User: The target is a Fis family transcriptional regulator from Paraburkholderia.

Target sequence: MAKTIPFPQHKSTRARRNKAELLPMPRASAEDLALQVHLALASLRADGTQHDAQALLHAHVLAQSIAGAGYGALTPEQVRCADEAILACFARGGAEDDWRLDDAQFEAVKAIVSVYDHQLQSAPFWVLAEASERLERMRTGEARQPMRKRA

Starting minibinder sequence: MERLRRVFAEFFDVALELRRRTGRSLSDYAYRFYHDSEQIQESGEEPTDEQIRRLEQIAEDLEREHRRQ

Computed backbone of the complex, before any changes:
Amino acid sequence: MAKTIPFPQHKSTRARRNKAELLPMPRASAEDLALQVHLALASLRADGTQHDAQALLHAHVLAQSIAGAGYGALTPEQVRCADEAILACFARGGAEDDWRLDDAQFEAVKAIVSVYDHQLQSAPFWVLAEASERLERMRTGEARQPMRKRA
Amino acid sequence: MERLRRVFAEFFDVALELRRRTGRSLSDYAYRFYHDSEQIQESGEEPTDEQIRRLEQIAEDLEREHRRQ
Repeated sequence: MAKTIPFPQHKSTRARRNKAELLPMPRASAEDLALQVHLALASLRADGTQHDAQALLHAHVLAQSIAGAGYGALTPEQVRCADEAILACFARGGAEDDWRLDDAQFEAVKAIVSVYDHQLQSAPFWVLAEASERLERMRTGEARQPMRKRA
Repeated sequence: MERLRRVFAEFFDVALELRRRTGRSLSDYAYRFYHDSEQIQESGEEPTDEQIRRLEQIAEDLEREHRRQ
């Protein structure tokens, strides 16, 4: 998966940016991605599935990476509450095939989705692309060292 | 698939407990675990011992990281 991202996507390095990459993605594209995440969140109030929960985990990890690059603000408490909500959702979903969020969990994840929504519309495309590439490298283990800093 | 389901649920239970105890973000470990488990789920076949050990290694890495605190 990491090999796919570096080979077919871009010829230029991250040190050199196309002029288009300095702008946010097209508005319609950002709105479509945000809608998908909002719908996944809404589904987890009732009859949501594993795929809805996965969409929220994906957005949550990206939001943290994008915020770390300086776009959008996430407090440690927002991150903690969303982490706990998502982890609990996966634990119950795996054990019982019940992927619902309770009210507190929903509000915790909603806060992250709201930040992610703004990030999609305002962050330069290269920031979003780097966050996505970092996430893919984490999946393959290539970026394991920067996953969390030791205290 | 019963074996995979148990490993899946147990990982997220442990991760939740560790998150609550330490306050550290565990979403990277959760993402890695989920994607490896999803690949097994989509195959439709019983997971091999090697695939299960790989998932368990992610869980062990998570626990080891928390002991360093």

All structures and effects discussed here are a model's predictions, plausible but not confirmed by measurement.

What does R19K do to the binder?

Model: R19K is expected to reduce affinity sharply. In the binder's first helix, R19 forms a salt bridge with target D83 and lies against target R80 and L87. Lysine keeps the charge, but the model finds no reliable binding arrangement for it. This suggests that arginine's reach or its broad guanidinium group matters here.

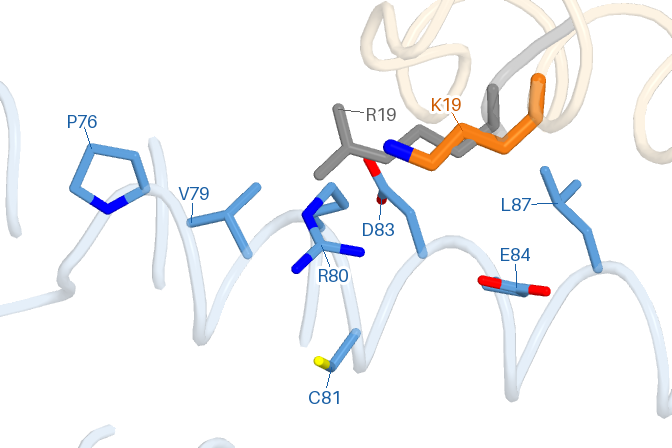
R19K, with the old side chain in gray, the new one in orange and target residues, including R80, D83 and L87, in blue. Throughout, dashed lines are the polar contacts of just the one model drawn; the description keeps to bonds found in a majority of the models.

User: What about L16R, one helical turn earlier?

Model: L16R is a predicted loss. Binder L16 covers target E84, L87 and A88, while the arginine variant cannot be placed with confidence. Although arginine could in principle pair with E84, nonpolar contact with L87 and A88 probably counts for more.

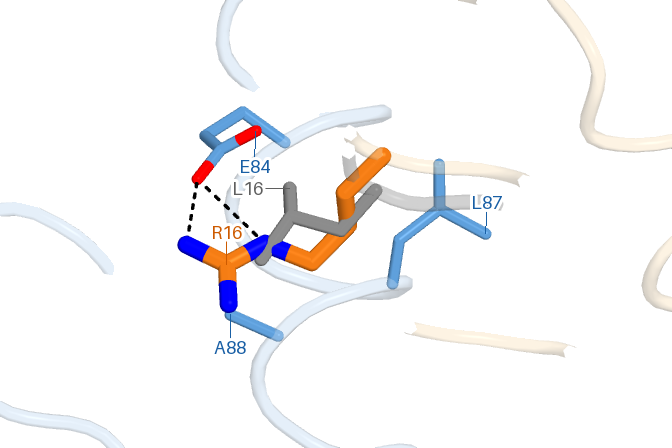
L16R beside target E84, L87 and A88.

User: How does R20Y compare?

Model: R20Y leaves predicted affinity about the same. Tyrosine still rests against target E84 but gives up arginine's salt bridge to it, and binder R32 loses contact with target M138. That salt bridge appears dispensable. The parent sequence, meaning the best design so far, keeps R20.

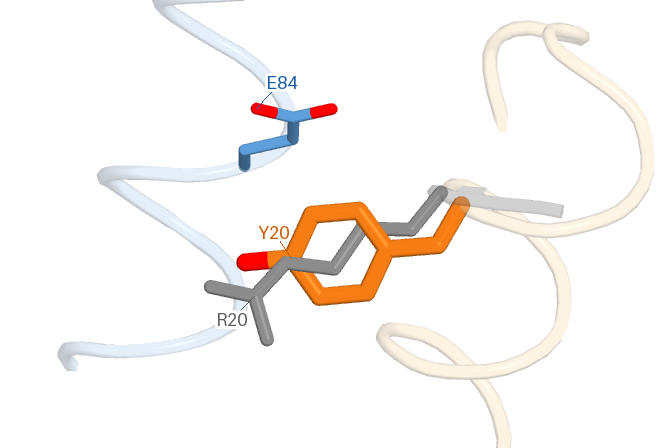
R20Y next to target E84.

User: And F12L+R24I?

Model: F12L+R24I underperforms in silico. In the first helix, binder F12 sits on a hydrophobic patch of target L87, F90 and A91, whereas binder R24, in the loop, only grazes target D83. The variant has no dependable modelled position. Losing the ring is a plausible cause, but the two effects cannot be separated.

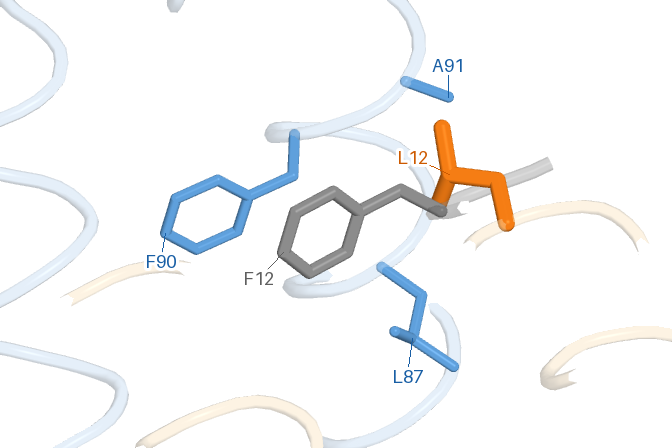
F12L with target L87, F90 and A91.

User: What happens with A15V?

Model: A15V is predicted to destabilize the complex. The small A15 in the binder's first helix touches target L87, and with valine the docking becomes uncertain. A branched side chain may crowd this spot, and valine also favors helices less than alanine does.

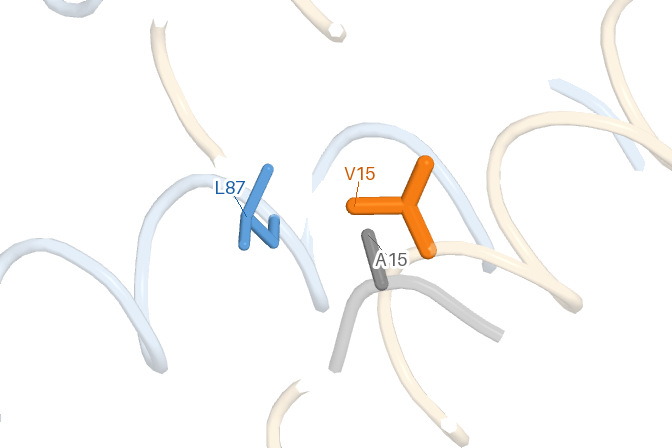
A15V beside target L87.

User: How does D13R+Q41E fare?

Model: D13R+Q41E is a predicted gain and becomes the parent sequence. Position 13 in the binder's first helix only skims target A91 with either residue, and position 41 in the second helix keeps its hydrogen bond to target Q50. Binder L26 newly meets target L87. These contacts do not clearly explain the gain or show which substitution supplies it.

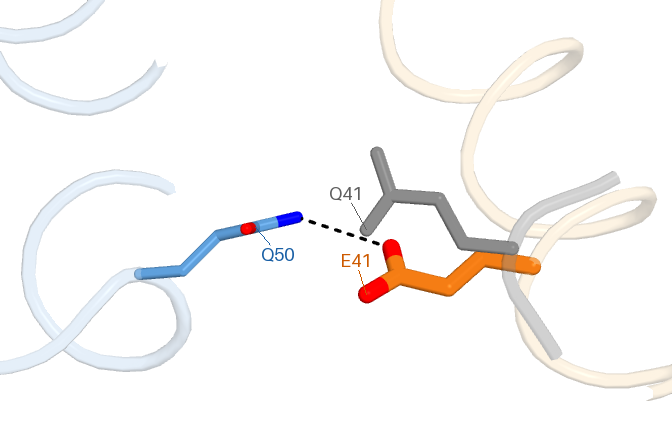
Q41E next to target Q50.

User: What is the effect of Y31F?

Model: Y31F makes no appreciable difference in silico, so Y31 stays. In the binder's second helix, either ring lies against target L57, H58 and L135, and phenylalanine also reaches target R139. Binder S27 gains a hydrogen bond to target D83, while binder L26 and A30 lose contacts. The ring seems to matter more than its hydroxyl.

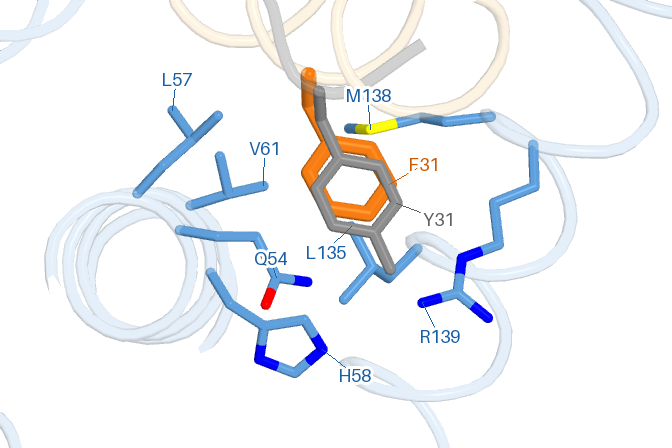
Y31F among target residues including L57, H58, L135 and R139.

User: And Y34L, further along that helix?

Model: Y34L is expected to enhance affinity greatly, and it joins the parent sequence. Binder Y34 hydrogen-bonds to target Q50 and contacts target Q54 and F90. Leucine keeps Q54 and F90 but leaves Q50, which binder F8 now touches. Binder Y31 gains a hydrogen bond to target H58, while binder S25 loses its bonds to target Q64 and D83, and binder L26 leaves target L87. A smaller hydrophobic residue may let the helices seat better, outweighing the lost hydrogen bonds.

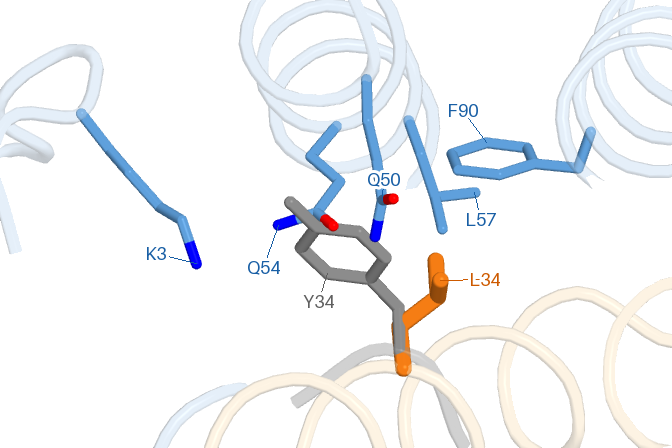
Y34L with nearby target residues, including Q50, Q54 and F90.

User: What does S27M do?

Model: S27M is predicted to stabilize the complex and is carried forward. Near the start of the binder's second helix, serine makes only glancing contact with target L57, V61, Q64 and D83. Methionine settles against target L57, D83 and L87, and binder R5 gains a hydrogen bond to the backbone of target A95. The longer, flexible side chain probably fills a partly hydrophobic space that serine leaves open.

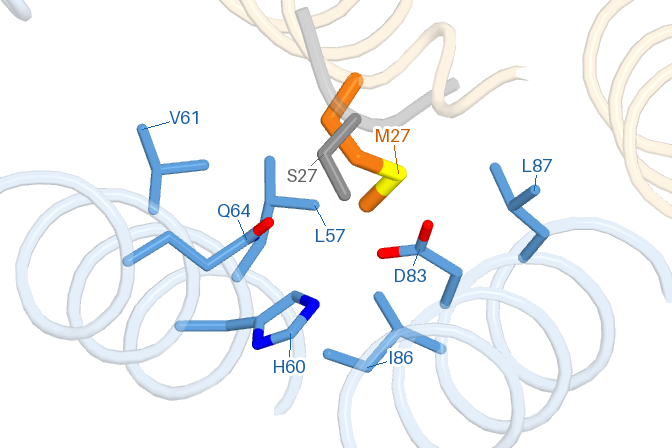
S27M among target residues including L57, D83 and L87.

User: What if the charge at binder position 41 is reversed with E41R?

Model: E41R is neutral in silico and is not kept. The glutamate's hydrogen bond to target Q50 gives way to a faint contact, while binder E38 picks up a bond to Q50, which may compensate.

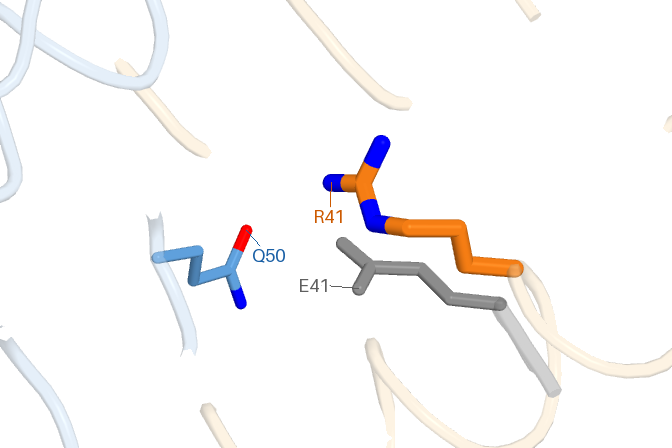
E41R beside target Q50.

User: How about F8V?

Model: F8V is expected to reduce affinity. From the binder's first helix, F8 spans target Q50, F90, G94 and W99, whereas valine scarcely reaches F90. Binder R5 also loses its backbone bond to target A95. Valine seems too short for this site, despite new contacts from binder M27 and E38.

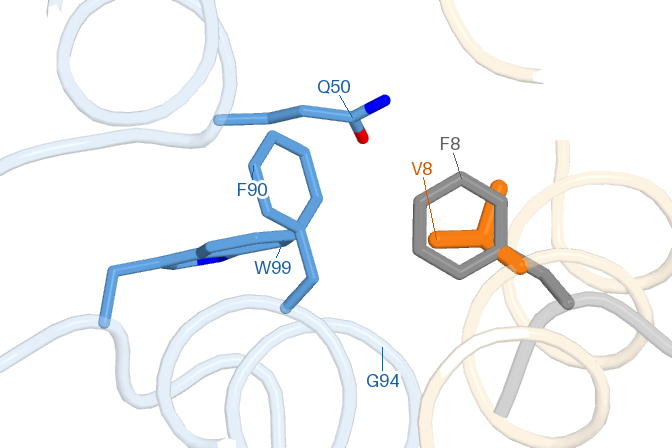
F8V with target Q50, F90, G94 and W99.

User: And F8L+H35Y?

Model: F8L+H35Y performs on a par with the parent sequence in silico, and neither substitution is adopted. Leucine retains only target F90, but engages it more fully than valine does. In the binder's second helix, tyrosine at 35 leans on target R139 as histidine does. Leucine may be large enough at position 8, although H35Y could be masking a cost.

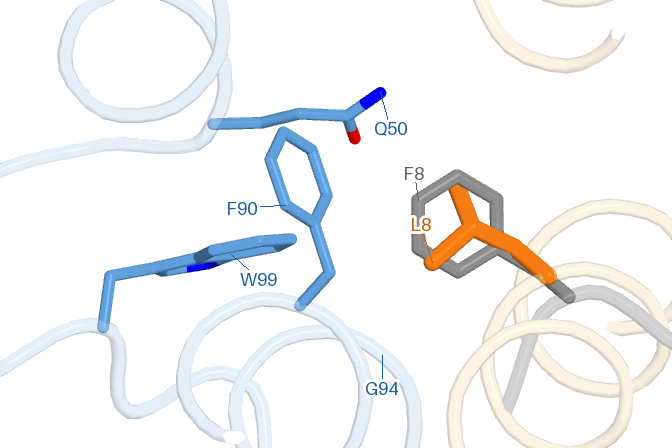
F8L with target Q50, F90, G94 and W99.

User: What about F8L+F12A?

Model: F8L+F12A is a large predicted loss. Binder L8 again holds only target F90, and binder A12 keeps target F90 and A91 but not L87. Binder R19 also loses target L87, and binder M27 loses target L57. Because F8L is tolerated alongside H35Y, suspicion falls on F12A or on shrinking both neighboring rings together.

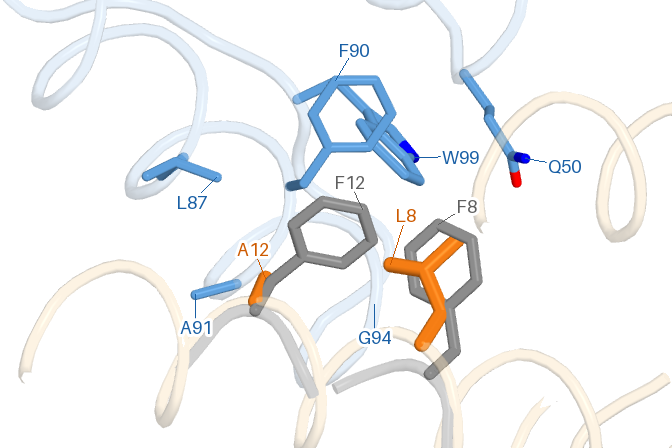
F8L+F12A with target residues including L87, F90, A91 and W99.

User: How does F12A+R20E turn out?

Model: F12A+R20E underperforms the parent sequence in silico. Alanine still touches target L87, F90 and A91, but glutamate loses the salt bridge to target E84 and finds no lasting partner. The binder shifts, and its L16 leaves target E84 and A88. Both reduced hydrophobic bulk and repulsion from E84 could contribute.

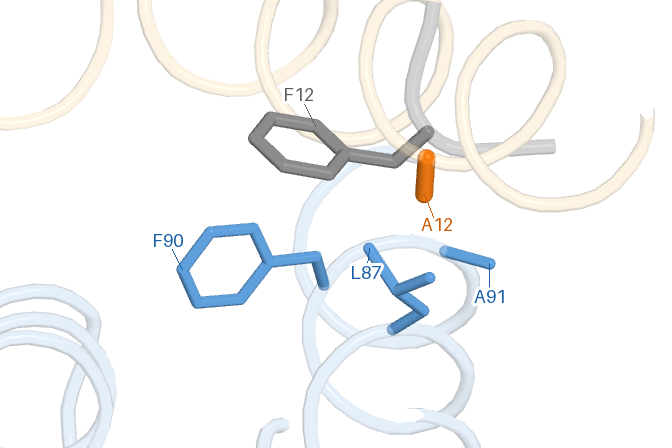
F12A beside target L87, F90 and A91.

User: What comes of L26T+E41Q?

Model: L26T+E41Q outperforms the parent sequence in silico and replaces it. In the binder's loop, L26 has no consistent target contact, and threonine just brushes target L87. Position 41 returns to its starting glutamine, still hydrogen-bonded to target Q50. Binder M27 now reaches target I86, while binder R5 loses its bond to target A95. Threonine may help position the adjacent methionine, but neither substitution is tested alone here.

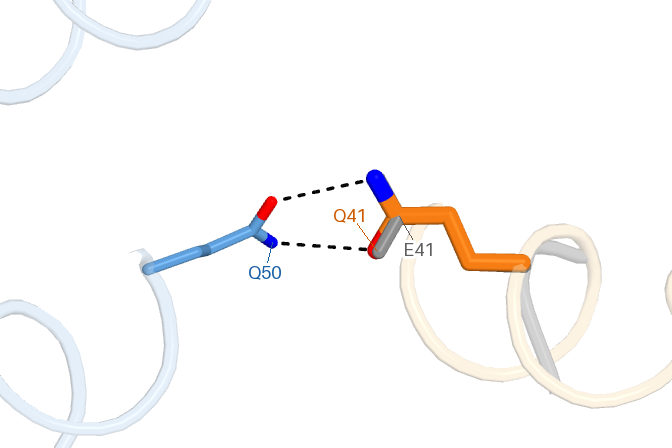
E41Q next to target Q50.

User: What does R32Q change?

Model: R32Q leaves expected affinity essentially unchanged and is not retained. Binder R32, in the second helix, contacts target G141. Glutamine adds target R139 and T140 and a hydrogen bond to target R144, which binder Y29 and D61 also engage. Extra contacts in this region evidently need not improve the prediction.

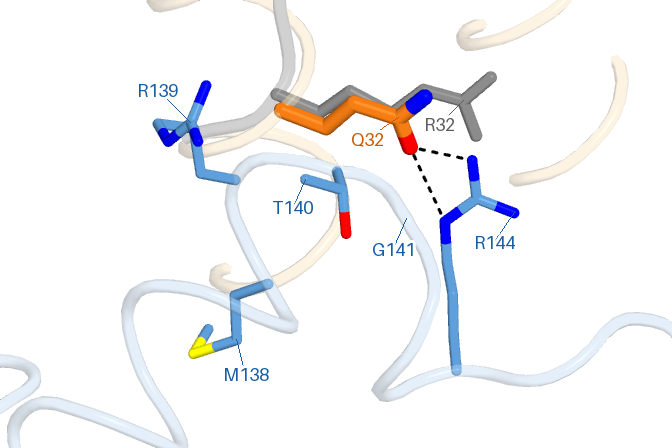
R32Q with target residues including R139, T140, G141 and R144.

User: And D28L?

Model: D28L brings neither a predicted gain nor a loss, so the parent sequence keeps D28. Either side chain rests on target M138 from the binder's second helix, and making that contact hydrophobic offers no apparent advantage.

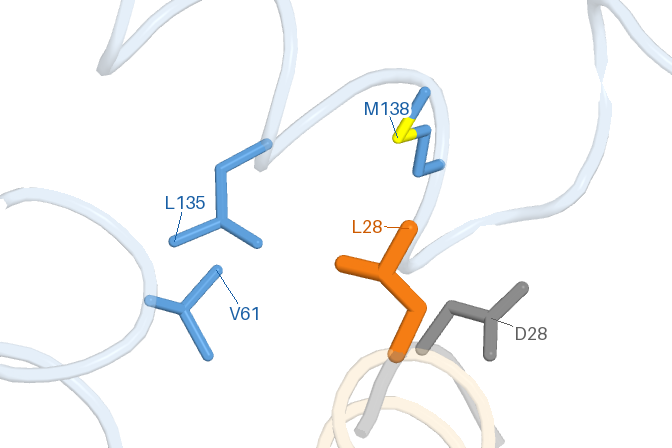
D28L near target V61, L135 and M138.

User: How does R32W+E38L compare?

Model: R32W+E38L roughly matches the parent sequence in silico and is set aside. Tryptophan trades target G141 for M138 and R144, while leucine replaces a hydrogen bond to target Q54 with nonpolar contact. Both second-helix positions seem permissive, though opposing effects could cancel.

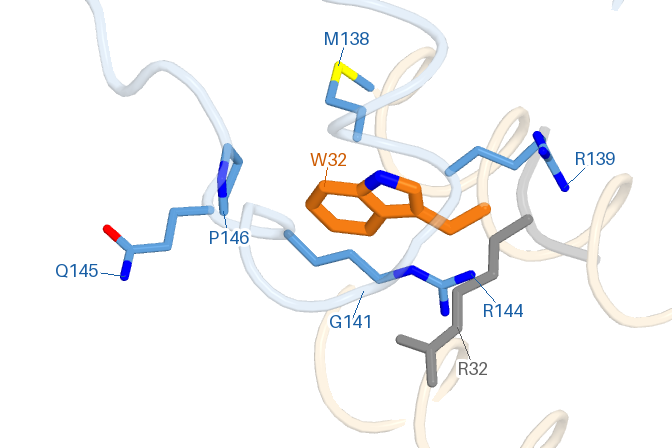
R32W with target residues including M138, G141 and R144.

User: What about F12L+R19Y?

Model: F12L+R19Y is predicted to destabilize the complex severely. Leucine still meets target L87, F90 and A91. Tyrosine hydrogen-bonds to the backbone of target R80 and removes a close approach of positive charges there, but forfeits the salt bridge to target D83. Binder F8 also loses target Q50, and binder A9 loses target G94 and A95. Given the R19K result, replacing arginine is a likely cause, although F12L may share responsibility.

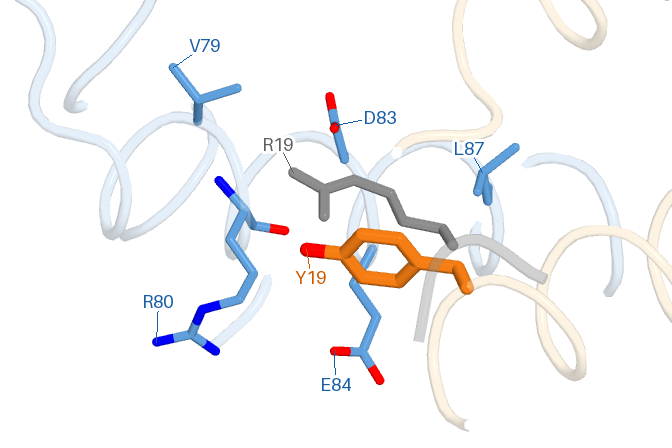
R19Y among target residues including R80, D83 and L87.

User: Which design ranks highest overall?

Model: The best design carries D13R+L26T+S27M+Y34L, with position 41 back at glutamine. It far outperforms the starting binder in silico, and its interface is modelled with confidence.

Its sequence is: MERLRRVFAEFFRVALELRRRTGRSTMDYAYRFLHDSEQIQESGEEPTDEQIRRLEQIAEDLEREHRRQ

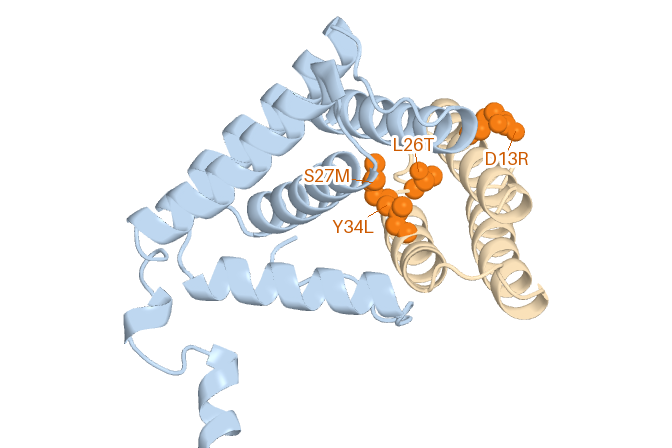
The whole final complex, with the target in pale blue, the binder in pale orange and side chains that differ from the start as orange spheres.

User: What does this target want from a binder?

Model: The predictions favor a hydrophobic face over target L57, L87 and F90, with an arginine at its edge. On the binder's first helix, F8 lies against target F90 and W99, F12 covers target L87, F90 and A91, and L16 meets target L87 and A88. Binder R19 pairs with target D83, and even lysine is a poor replacement. Position 15 does better with alanine than valine. The case for F12 is consistent but indirect, since it is only ever replaced alongside another residue.

On the second helix, the clearest predicted gains come from leucine at 34, against target Q54 and F90, and methionine at 27, reaching target L57 and L87. Either tyrosine or phenylalanine serves at binder position 31. Binder positions 28, 32, 35, 38 and 41 appear more tolerant, and position 20 accepts tyrosine.

The predictions argue against replacing binder R19, putting arginine at 16, cutting F8 down to valine or shrinking F12. Glutamate at binder position 20, facing target E84, is also suspect. Overall, they favor well-fitted nonpolar side chains at the center of the interface over added contacts at its rim.